Client: My minibinder covers a surface of helices, strands and a loop on an HTH iclR-type domain-containing protein.

The target is: MGSVYSRTKAAAHAHVQASGIKERLKDVVARLLRDGRKLTREEIAKEGGLKLASVCSVVNALIAQGDLKRAGTKRNPETGMQNELVSLA

The starting binder is: LARLRRLLRKLHKPVVANLAFSPPPGEGDFEAKERAYLRALRRARSAEEFADGVVEAFSSIGDFSEEARRRMRRALRRLWRRQARRARRR

This is the structural model for those sequences.
């Protein structure tokens, strides 16, 4: 009885923690882009101490929601490729 | 060729992140694209084989316009050639 209830409560707790982590990521990204800053996904990940895959997902979602906008490109000197800059909308 | 592959392997995350914004991937697509990049890199013997391999594998994961595929192919060929020049200078 208690162990089944405990596993269900632990699963609900894990879900709440995952949701909180996602919201925290969005807040960190928004803070990094304050004051009209333009950063690439790589720069956001580095400055925020975040995983690049997570930043790509969060930034893409925030652009789709209209909270961020595309703000030009910047060359990555190691790859030679143009990286997208983003800013607060 | 081994040195060139090493250089391109080290760059896989920034390259995948760059290509991902051109159509934005869904959550989890980053890891699938990393695997596709690394597999294509292992098989490729030329800039063209590398670019074609990556674009074909990405196309199986998501939908890309013909324009997006052409842009990705060009960027990947240039990346290969740039790293090939670096590999020869060493």
């Amino acid at each position: 009885m208690g162990s089944v209830y405990s596993r269900t409560k632990a699963a609900a707790h894990a879900h709440v923690q995952a949701s909180g982590i996602k919201e925290r990521l969005k807040d960190v990204v928004a803070r990094l882009l304050r004051d009209g800053r333009k950063l690439t996904r790589e720069e956001i990940a580095k400055e925020g101490g975040l995983k690049l895959a997570s930043v790509c997902s969060v930034v893409n979602a925030l652009i789709a929601q209209g909270d961020l906008k595309r703000a030009g490109t910047k060359r990555n000197p190691e790859t030679g490729m143009q990286n997208e800059l983003v800013s607060l909308a | 060729l081994a040195r060139l592959r090493r250089l391109l392997r080290k760059l896989h995350k920034p390259v995948v992140a760059n290509l991902a914004f051109s159509p934005p991937p869904g959550e989890g697509d980053f890891e699938a694209k990393e695997r596709a990049y690394l597999r294509a890199l292992r098989r490729a013997r030329s800039a063209e084989e590398f670019a074609d391999g990556v674009v074909e594998a990405f196309s199986s994961i998501g939908d890309f316009s013909e324009e997006a595929r052409r842009r990705m192919r060009r960027a990947l060929r240039r990346l290969w050639r740039r790293q090939a020049r670096r590999a020869r200078r060493r």

Consultant: The binder lies against Leu52, Ala53 and Cys56 on a target helix, and along the target's loop and strand around Thr79, Met81 and Asn83. However plausible, the structures and binding effects I describe are computed, not measured. Each round changes the parent, meaning the best binder so far.

Client: Binder residues Lys33 and Glu56 have no lasting contact with the target. Does Lys33Tyr + Glu56Asp leave affinity intact?

Consultant: Predicted affinity actually increases, and this becomes the parent. Neither new residue engages the target, so contacts don't explain the gain.

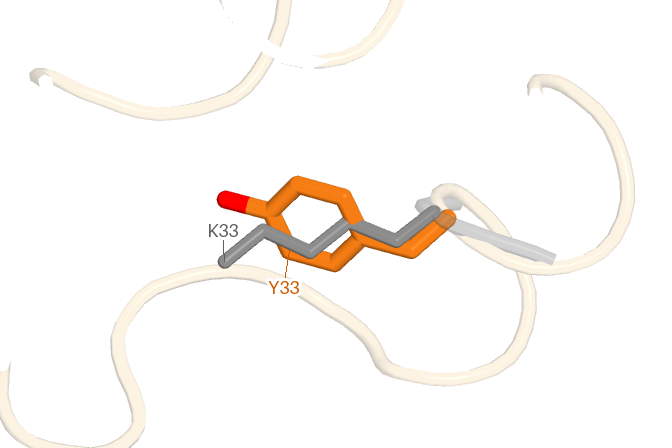
Lys33Tyr, with the old side chain gray and the new one orange; target residues, blue in close-ups, are too distant to appear here. Each close-up shows one of several predicted models, with close polar atoms joined by dashes; a bond that most other predictions lack is treated as absent in the text.

Client: Val15 rests on target Met81, Ser22 hydrogen-bonds to target Glu84, and Pro25 grazes target Asn60. Would Val15Ile + Ser22Asn + Pro25Ser help or hurt?

Consultant: Hurt, by prediction. Ile15 keeps its contact, but Asn22 meets target Glu84 without the hydrogen bond and Ser25 disengages. Either loss might matter.

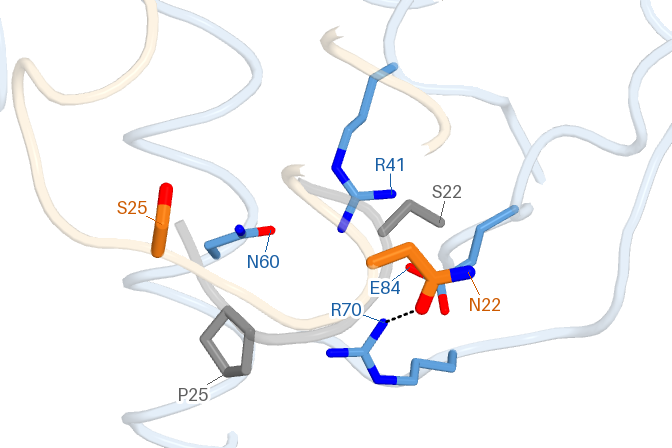
Ser22Asn and Pro25Ser with target Arg41, Asn60, Arg70 and Glu84.

Client: Phe21 lies on target Cys56, and its backbone hydrogen-bonds to target Arg41 and Asn60. Does Phe21Leu + Pro25Ser make a stronger partner than the parent?

Consultant: No, a weaker one is predicted. Leu21 keeps all but the bond to target Arg41, and Ser25 again loses touch. The flat aromatic ring or proline's stiffness may be missed.

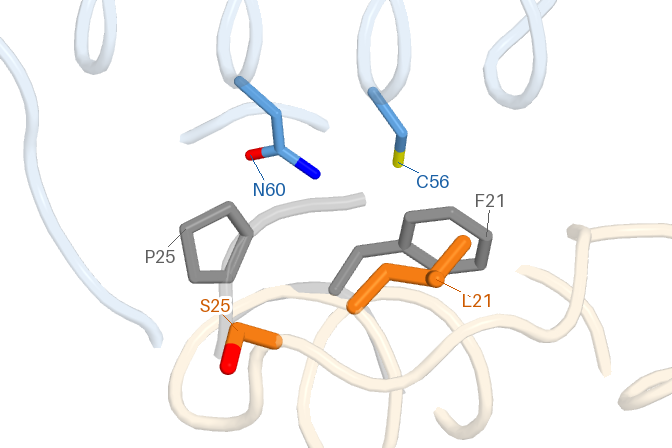
Phe21Leu and Pro25Ser with target Cys56 and Asn60.

Client: Pro14 touches target Glu42, and Ala17 target Leu52. Asn18 rests on target Met81 and hydrogen-bonds to the target's Asn83 and Gln82 backbone. Does affinity survive Pro14His + Ala17Gln + Asn18Ser?

Consultant: No, predicted affinity drops sharply. His14 bonds to target Glu42, and Gln17 adds target Arg41, Cys56 and Asn83. However, Ser18 loses the bond to target Gln82, and Phe21 the one to target Asn60. The new contacts apparently cannot compensate.

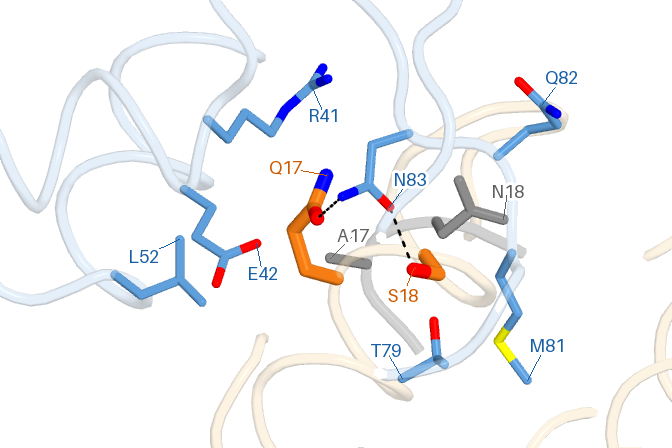
Ala17Gln and Asn18Ser with target Glu42, Leu52, Met81, Gln82 and Asn83.

Client: Would Phe21Val + Ser22Leu help or hurt, given Phe21's contact with target Cys56 and Ser22's bond to target Glu84?

Consultant: It is expected to hurt. Val21 touches only target Arg41, losing both backbone hydrogen bonds, and Leu22 finds no steady partner. Lost packing and lost polar contacts probably both contribute.

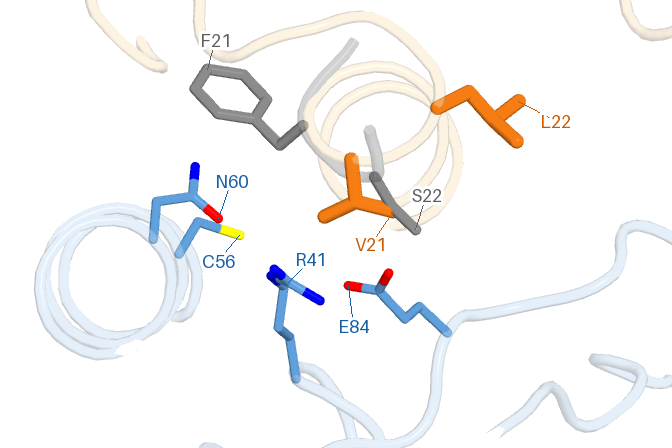
Phe21Val and Ser22Leu with target Arg41, Cys56, Asn60 and Glu84.

Client: Leu1 is off the interface, and Gln83 hydrogen-bonds to the backbone of target Glu78. Does Leu1Met + Gln83Lys give the target a stronger partner?

Consultant: Yes, a stronger one by prediction, and the new parent. Met1 stays free, Lys83 keeps the bond, and binder Ala75 and Leu79 now meet target Met81. That packing may help, as may a positive charge near the acidic target Glu78, but neither change is tested alone.

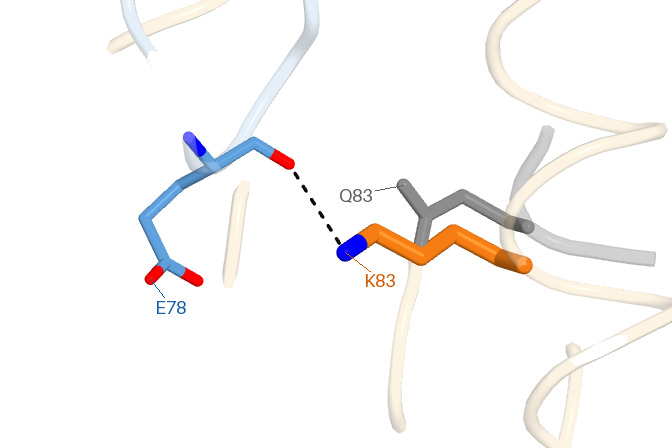
Gln83Lys with target Glu78.

Client: Phe21 touches target Cys56, Phe30 covers target Ala53 and Cys56, and Lys83 bonds to target Glu78. Does Phe21Leu + Phe30Val + Lys83His preserve affinity?

Consultant: No, computed affinity falls steeply. His83 keeps the bond and adds target Thr79, but Val30 loses target Cys56, Leu21 loses target Arg41, and Ala75 leaves target Met81. Removing both rings likely leaves the target helix poorly covered.

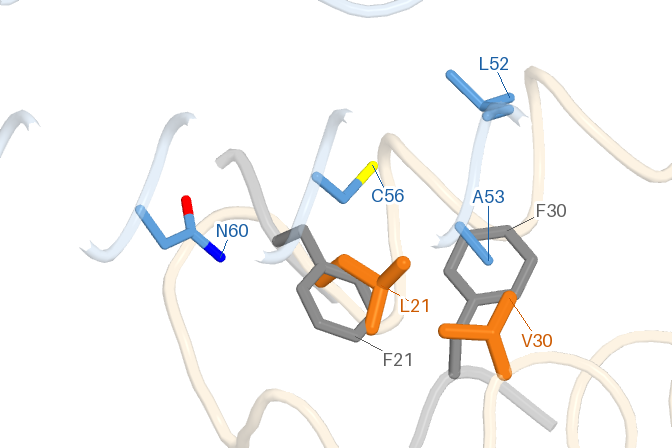
Phe21Leu and Phe30Val with target Leu52, Ala53, Cys56 and Asn60.

Client: Lys13 brushes target Leu52, and Ala17 sits against it. Would Lys13Ile + Ala17Val help or hurt?

Consultant: Hurt badly, in the model. Both new residues also reach target Glu42, Ile13 only faintly, while Phe30 loses target Cys56. Branched valine may crowd a spot where alanine fits, and it suits a helix less well.

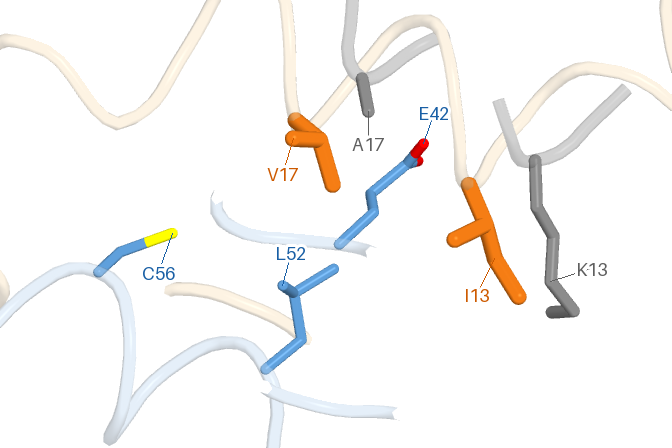
Ala17Val and Lys13Ile with target Glu42, Leu52 and Cys56.

Client: At those same positions by target Leu52, does Lys13Phe + Ala17Trp make a stronger partner?

Consultant: No, a far weaker one is predicted. No reliable binding arrangement emerges, so there are no contacts to read. Tryptophan may simply be too large here.

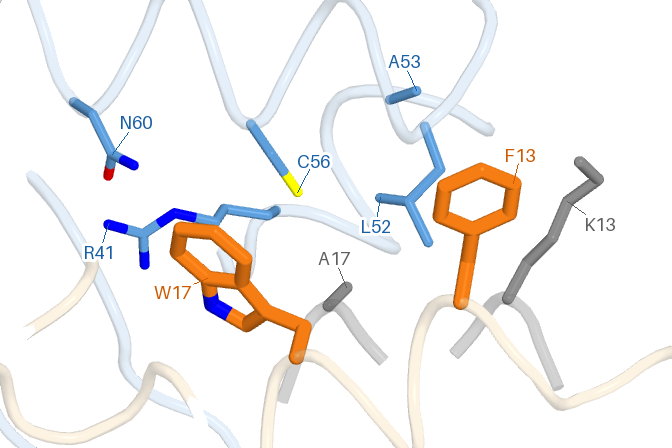
Ala17Trp and Lys13Phe with target Arg41, Leu52, Ala53, Cys56 and Asn60.

Client: Pro14 rests on target Glu42, and Arg82 is near the likewise positive target Arg75. Does Pro14Arg + Arg82Glu leave affinity intact?

Consultant: No, predicted affinity drops. Arg14 forms salt bridges with target Glu42 and Glu78, and Glu82 skims target Thr79, but Phe21 loses its bond to target Asn60. Charged groups must shed water to pair up, which may cancel the apparent gain.

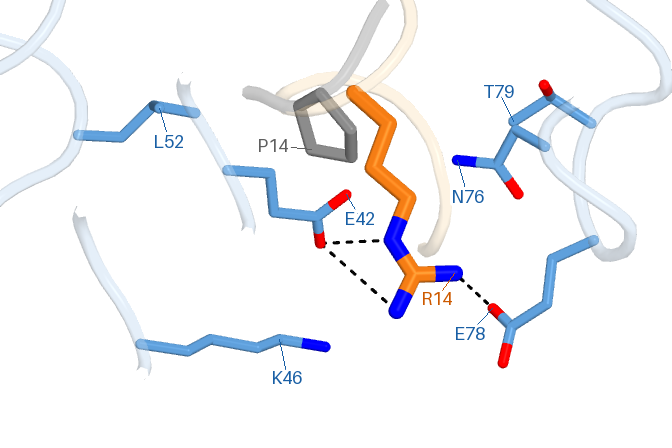
Pro14Arg with target Glu42, Glu78 and Thr79.

Client: Pro23 just reaches target Glu84, while Ala44 and Ser60 have no steady target contact. Would Pro23Ile + Ala44Ser + Ser60Glu help or hurt?

Consultant: Help, by prediction, so all three join the parent. None holds on to the target, and Phe21 even loses its bond to target Arg41. The contacts leave this gain unexplained.

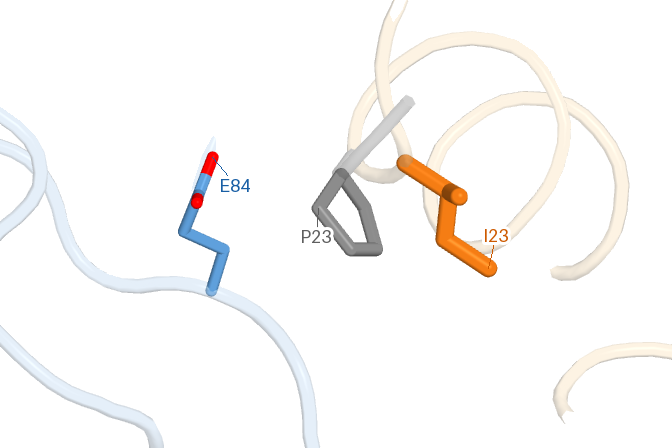
Pro23Ile with target Glu84.

Client: Pro24 grazes target Arg70, and Leu79 lies against target Thr79 and Met81. Is Pro24Glu + Leu79Thr a stronger partner than the parent?

Consultant: No, it is modelled as much weaker. The binder's new threonine hydrogen-bonds to the backbone of target Thr79 but loses target Met81. Glu24 disengages, and binder Gly26 loses its backbone bond to target Asn60. Reduced nonpolar packing or a disturbed loop could be responsible.

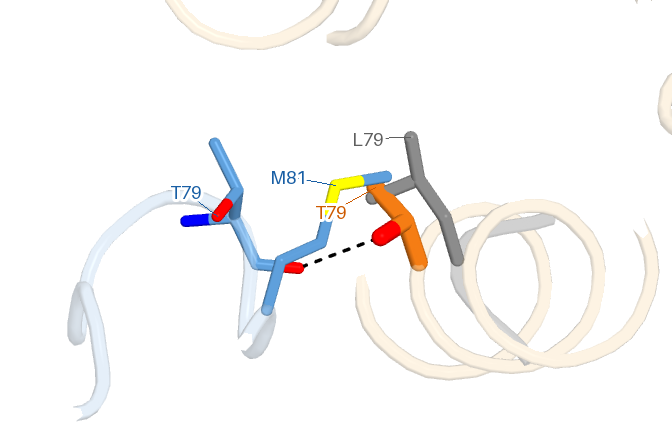
Leu79Thr with target Thr79 and Met81.

Client: With Lys13 brushing target Leu52 and Leu79 on target Thr79 and Met81, does Lys13Pro + Leu79Gln preserve affinity?

Consultant: No, predicted affinity drops greatly, and the binder cannot be placed with confidence. Proline may distort the first helix, and glutamine may be too polar to replace leucine.

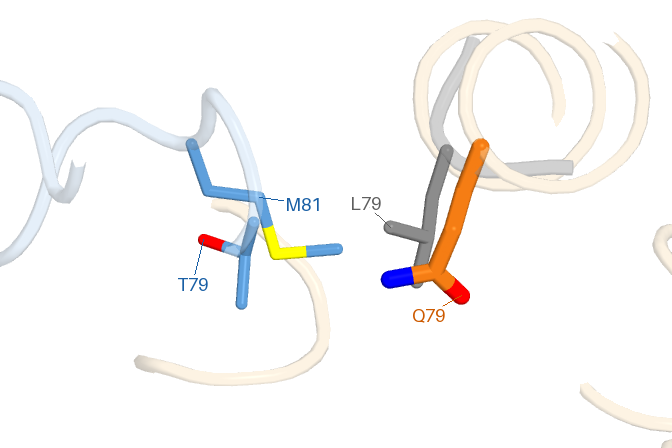
Leu79Gln, laid onto the parent's pose, with target Thr79 and Met81.

Client: Ala17 touches target Leu52, Leu19 touches target Met81, and Glu31 skims target Ala53. Would Ala17Met + Leu19Phe + Glu31Asp help or hurt?

Consultant: It is predicted to hurt a lot. Met17 adds target Arg41, Glu42 and Cys56, Phe19 keeps its partner, and Asp31 lets go. Meanwhile Pro14 trades target Glu42 for target Thr79, Val15 leaves target Met81, and Asn18 loses its bond to target Gln82. Extra bulk seems to unseat neighbours along the helix.

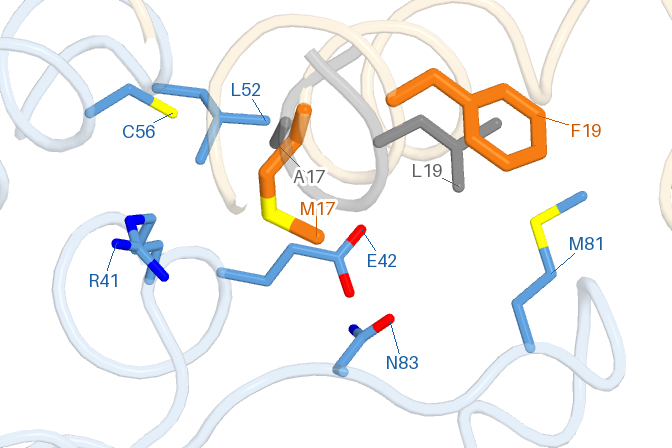
Ala17Met and Leu19Phe with target Arg41, Glu42, Leu52, Cys56 and Met81.

Client: Val15 sits on target Met81, and Gly26's backbone bonds to target Asn60. Does Val15Ile + Gly26Pro make a stronger partner?

Consultant: No, a much weaker one is expected. Ile15 only grazes target Thr79, Pro26 loses the bond, and Asn18 loses its bond to target Asn83. Proline lacks glycine's flexibility and backbone NH, a plausible cause, though isoleucine may share the blame.

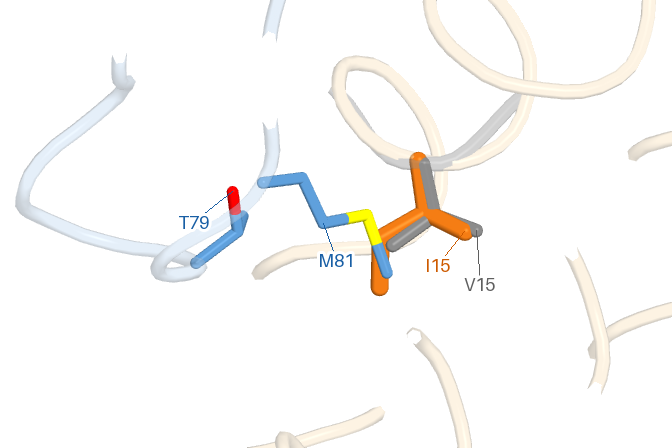
Val15Ile with target Thr79 and Met81.

Client: Asn18 bonds to target Gln82 and Asn83, Leu19 rests on target Met81, and Pro24 brushes target Arg70. Does affinity survive Asn18Ser + Leu19Ala + Pro24Ile?

Consultant: No, computed affinity falls sharply, and the binder shifts. Ser18 bonds to target Glu42 instead, Ala19 hardly reaches target Met81, and Ile24 is free. Leu11, Ser22 and Gly26 also lose contacts, suggesting that the longer side chains help position the whole binder.

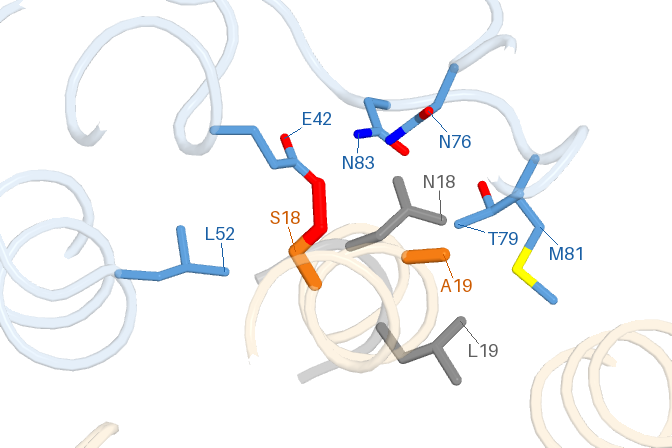
Asn18Ser and Leu19Ala, with the parent laid onto the new pose, beside target Glu42, Met81 and Asn83.

Client: Asn18 makes those same bonds, and Ala75 touches target Met81. Would Asn18His + Ala75Met help or hurt?

Consultant: Hurt, by prediction. His18 still lies against target Met81 and Asn83 but makes neither hydrogen bond, and Met75 only skims target Met81. Asparagine's amide can both donate and accept, with a geometry histidine probably cannot match.

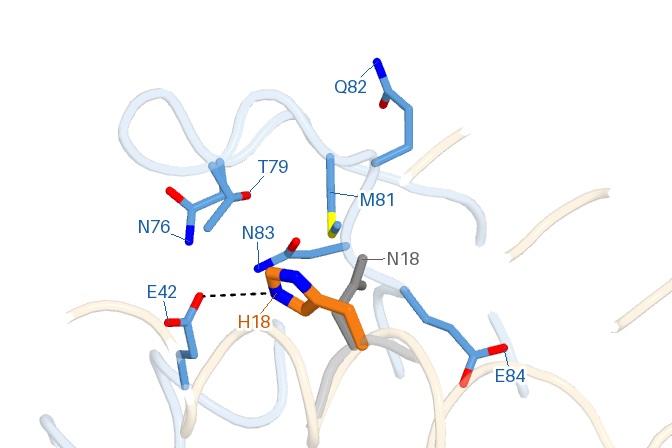
Asn18His with target Met81, Gln82 and Asn83.

Client: Leu19 meets target Met81, Phe21 target Cys56 and Asn60, and Phe30 target Leu52, Ala53 and Cys56. Is Leu19Phe + Phe21Tyr + Phe30Val a stronger partner?

Consultant: No, it is predicted to be far weaker, and the binder moves. Phe19 keeps its contact, but Tyr21 switches to target Glu84, Val30 loses target Leu52, and Ser22 loses bonds to target Arg41 and Arg70. The added hydroxyl or the missing ring may spoil the fit on the target helix.

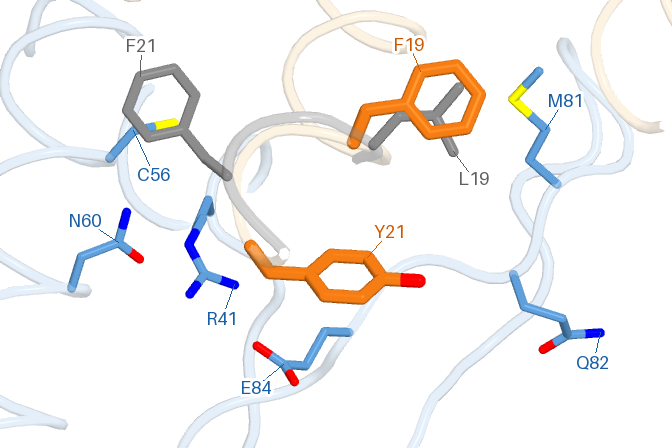
Phe21Tyr and Leu19Phe with target Cys56, Asn60, Met81 and Glu84.

Client: Pro14 still touches target Glu42, and Arg82 remains near target Arg75. Does Pro14Leu + Arg82Gln leave affinity intact?

Consultant: No, predicted affinity drops. Leu14 adds target Thr79 and the new glutamine brushes the target loop, but Asn18 loses target Gln82, Ser22 target Arg41, and Phe30 target Leu52. Replacing proline may alter how the first helix sits.

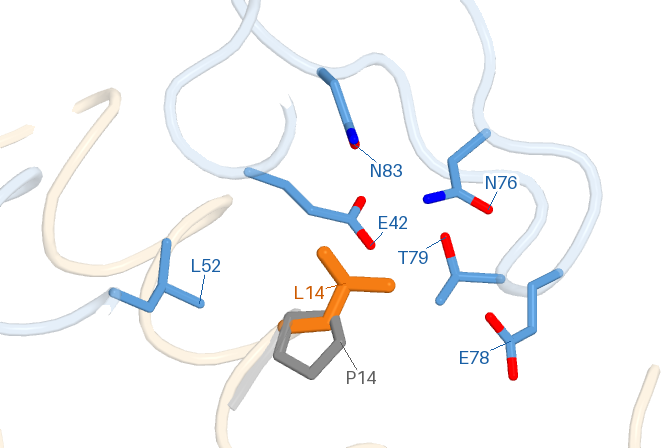
Pro14Leu with target Glu42, Leu52 and Thr79.

Client: Which design is best overall?

Consultant: The one carrying Leu1Met + Pro23Ile + Lys33Tyr + Ala44Ser + Glu56Asp + Ser60Glu + Gln83Lys. It is predicted to bind far better than the start, with a confidently modelled interface.

Its sequence is: MARLRRLLRKLHKPVVANLAFSIPPGEGDFEAYERAYLRALRRSRSAEEFADGVVDAFSEIGDFSEEARRRMRRALRRLWRRKARRARRR

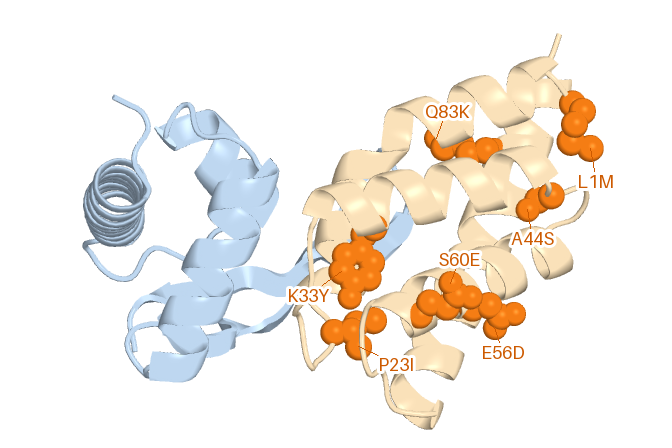
The final complex, with the target pale blue, the binder pale orange and side chains that differ from the start as orange spheres.

Client: What does this target want from a binder?

Consultant: The predictions favor nonpolar cover on two patches. Binder Leu11, Val15, Leu19, Ala75 and Leu79 gather around target Thr79 and Met81, while small Ala17 and aromatic Phe21 and Phe30 cover target Leu52, Ala53 and Cys56. Pro14 rests on target Glu42.

They also favor well-placed hydrogen bonds: binder Asn18 to target Gln82 and Asn83, Ser22 to target Arg41 and Arg70, Gly26 to target Asn60, and Lys83 to the backbone of target Glu78.

They disfavor bulk at binder position 17, polar residues at 79, proline at 13 or 26, and replacing Pro14, Asn18, Phe21 or Phe30, even when new contacts appear. Those changes all come in combinations, so individual blame is uncertain. The predicted gains come with keeping this core and varying positions at its edge or beyond.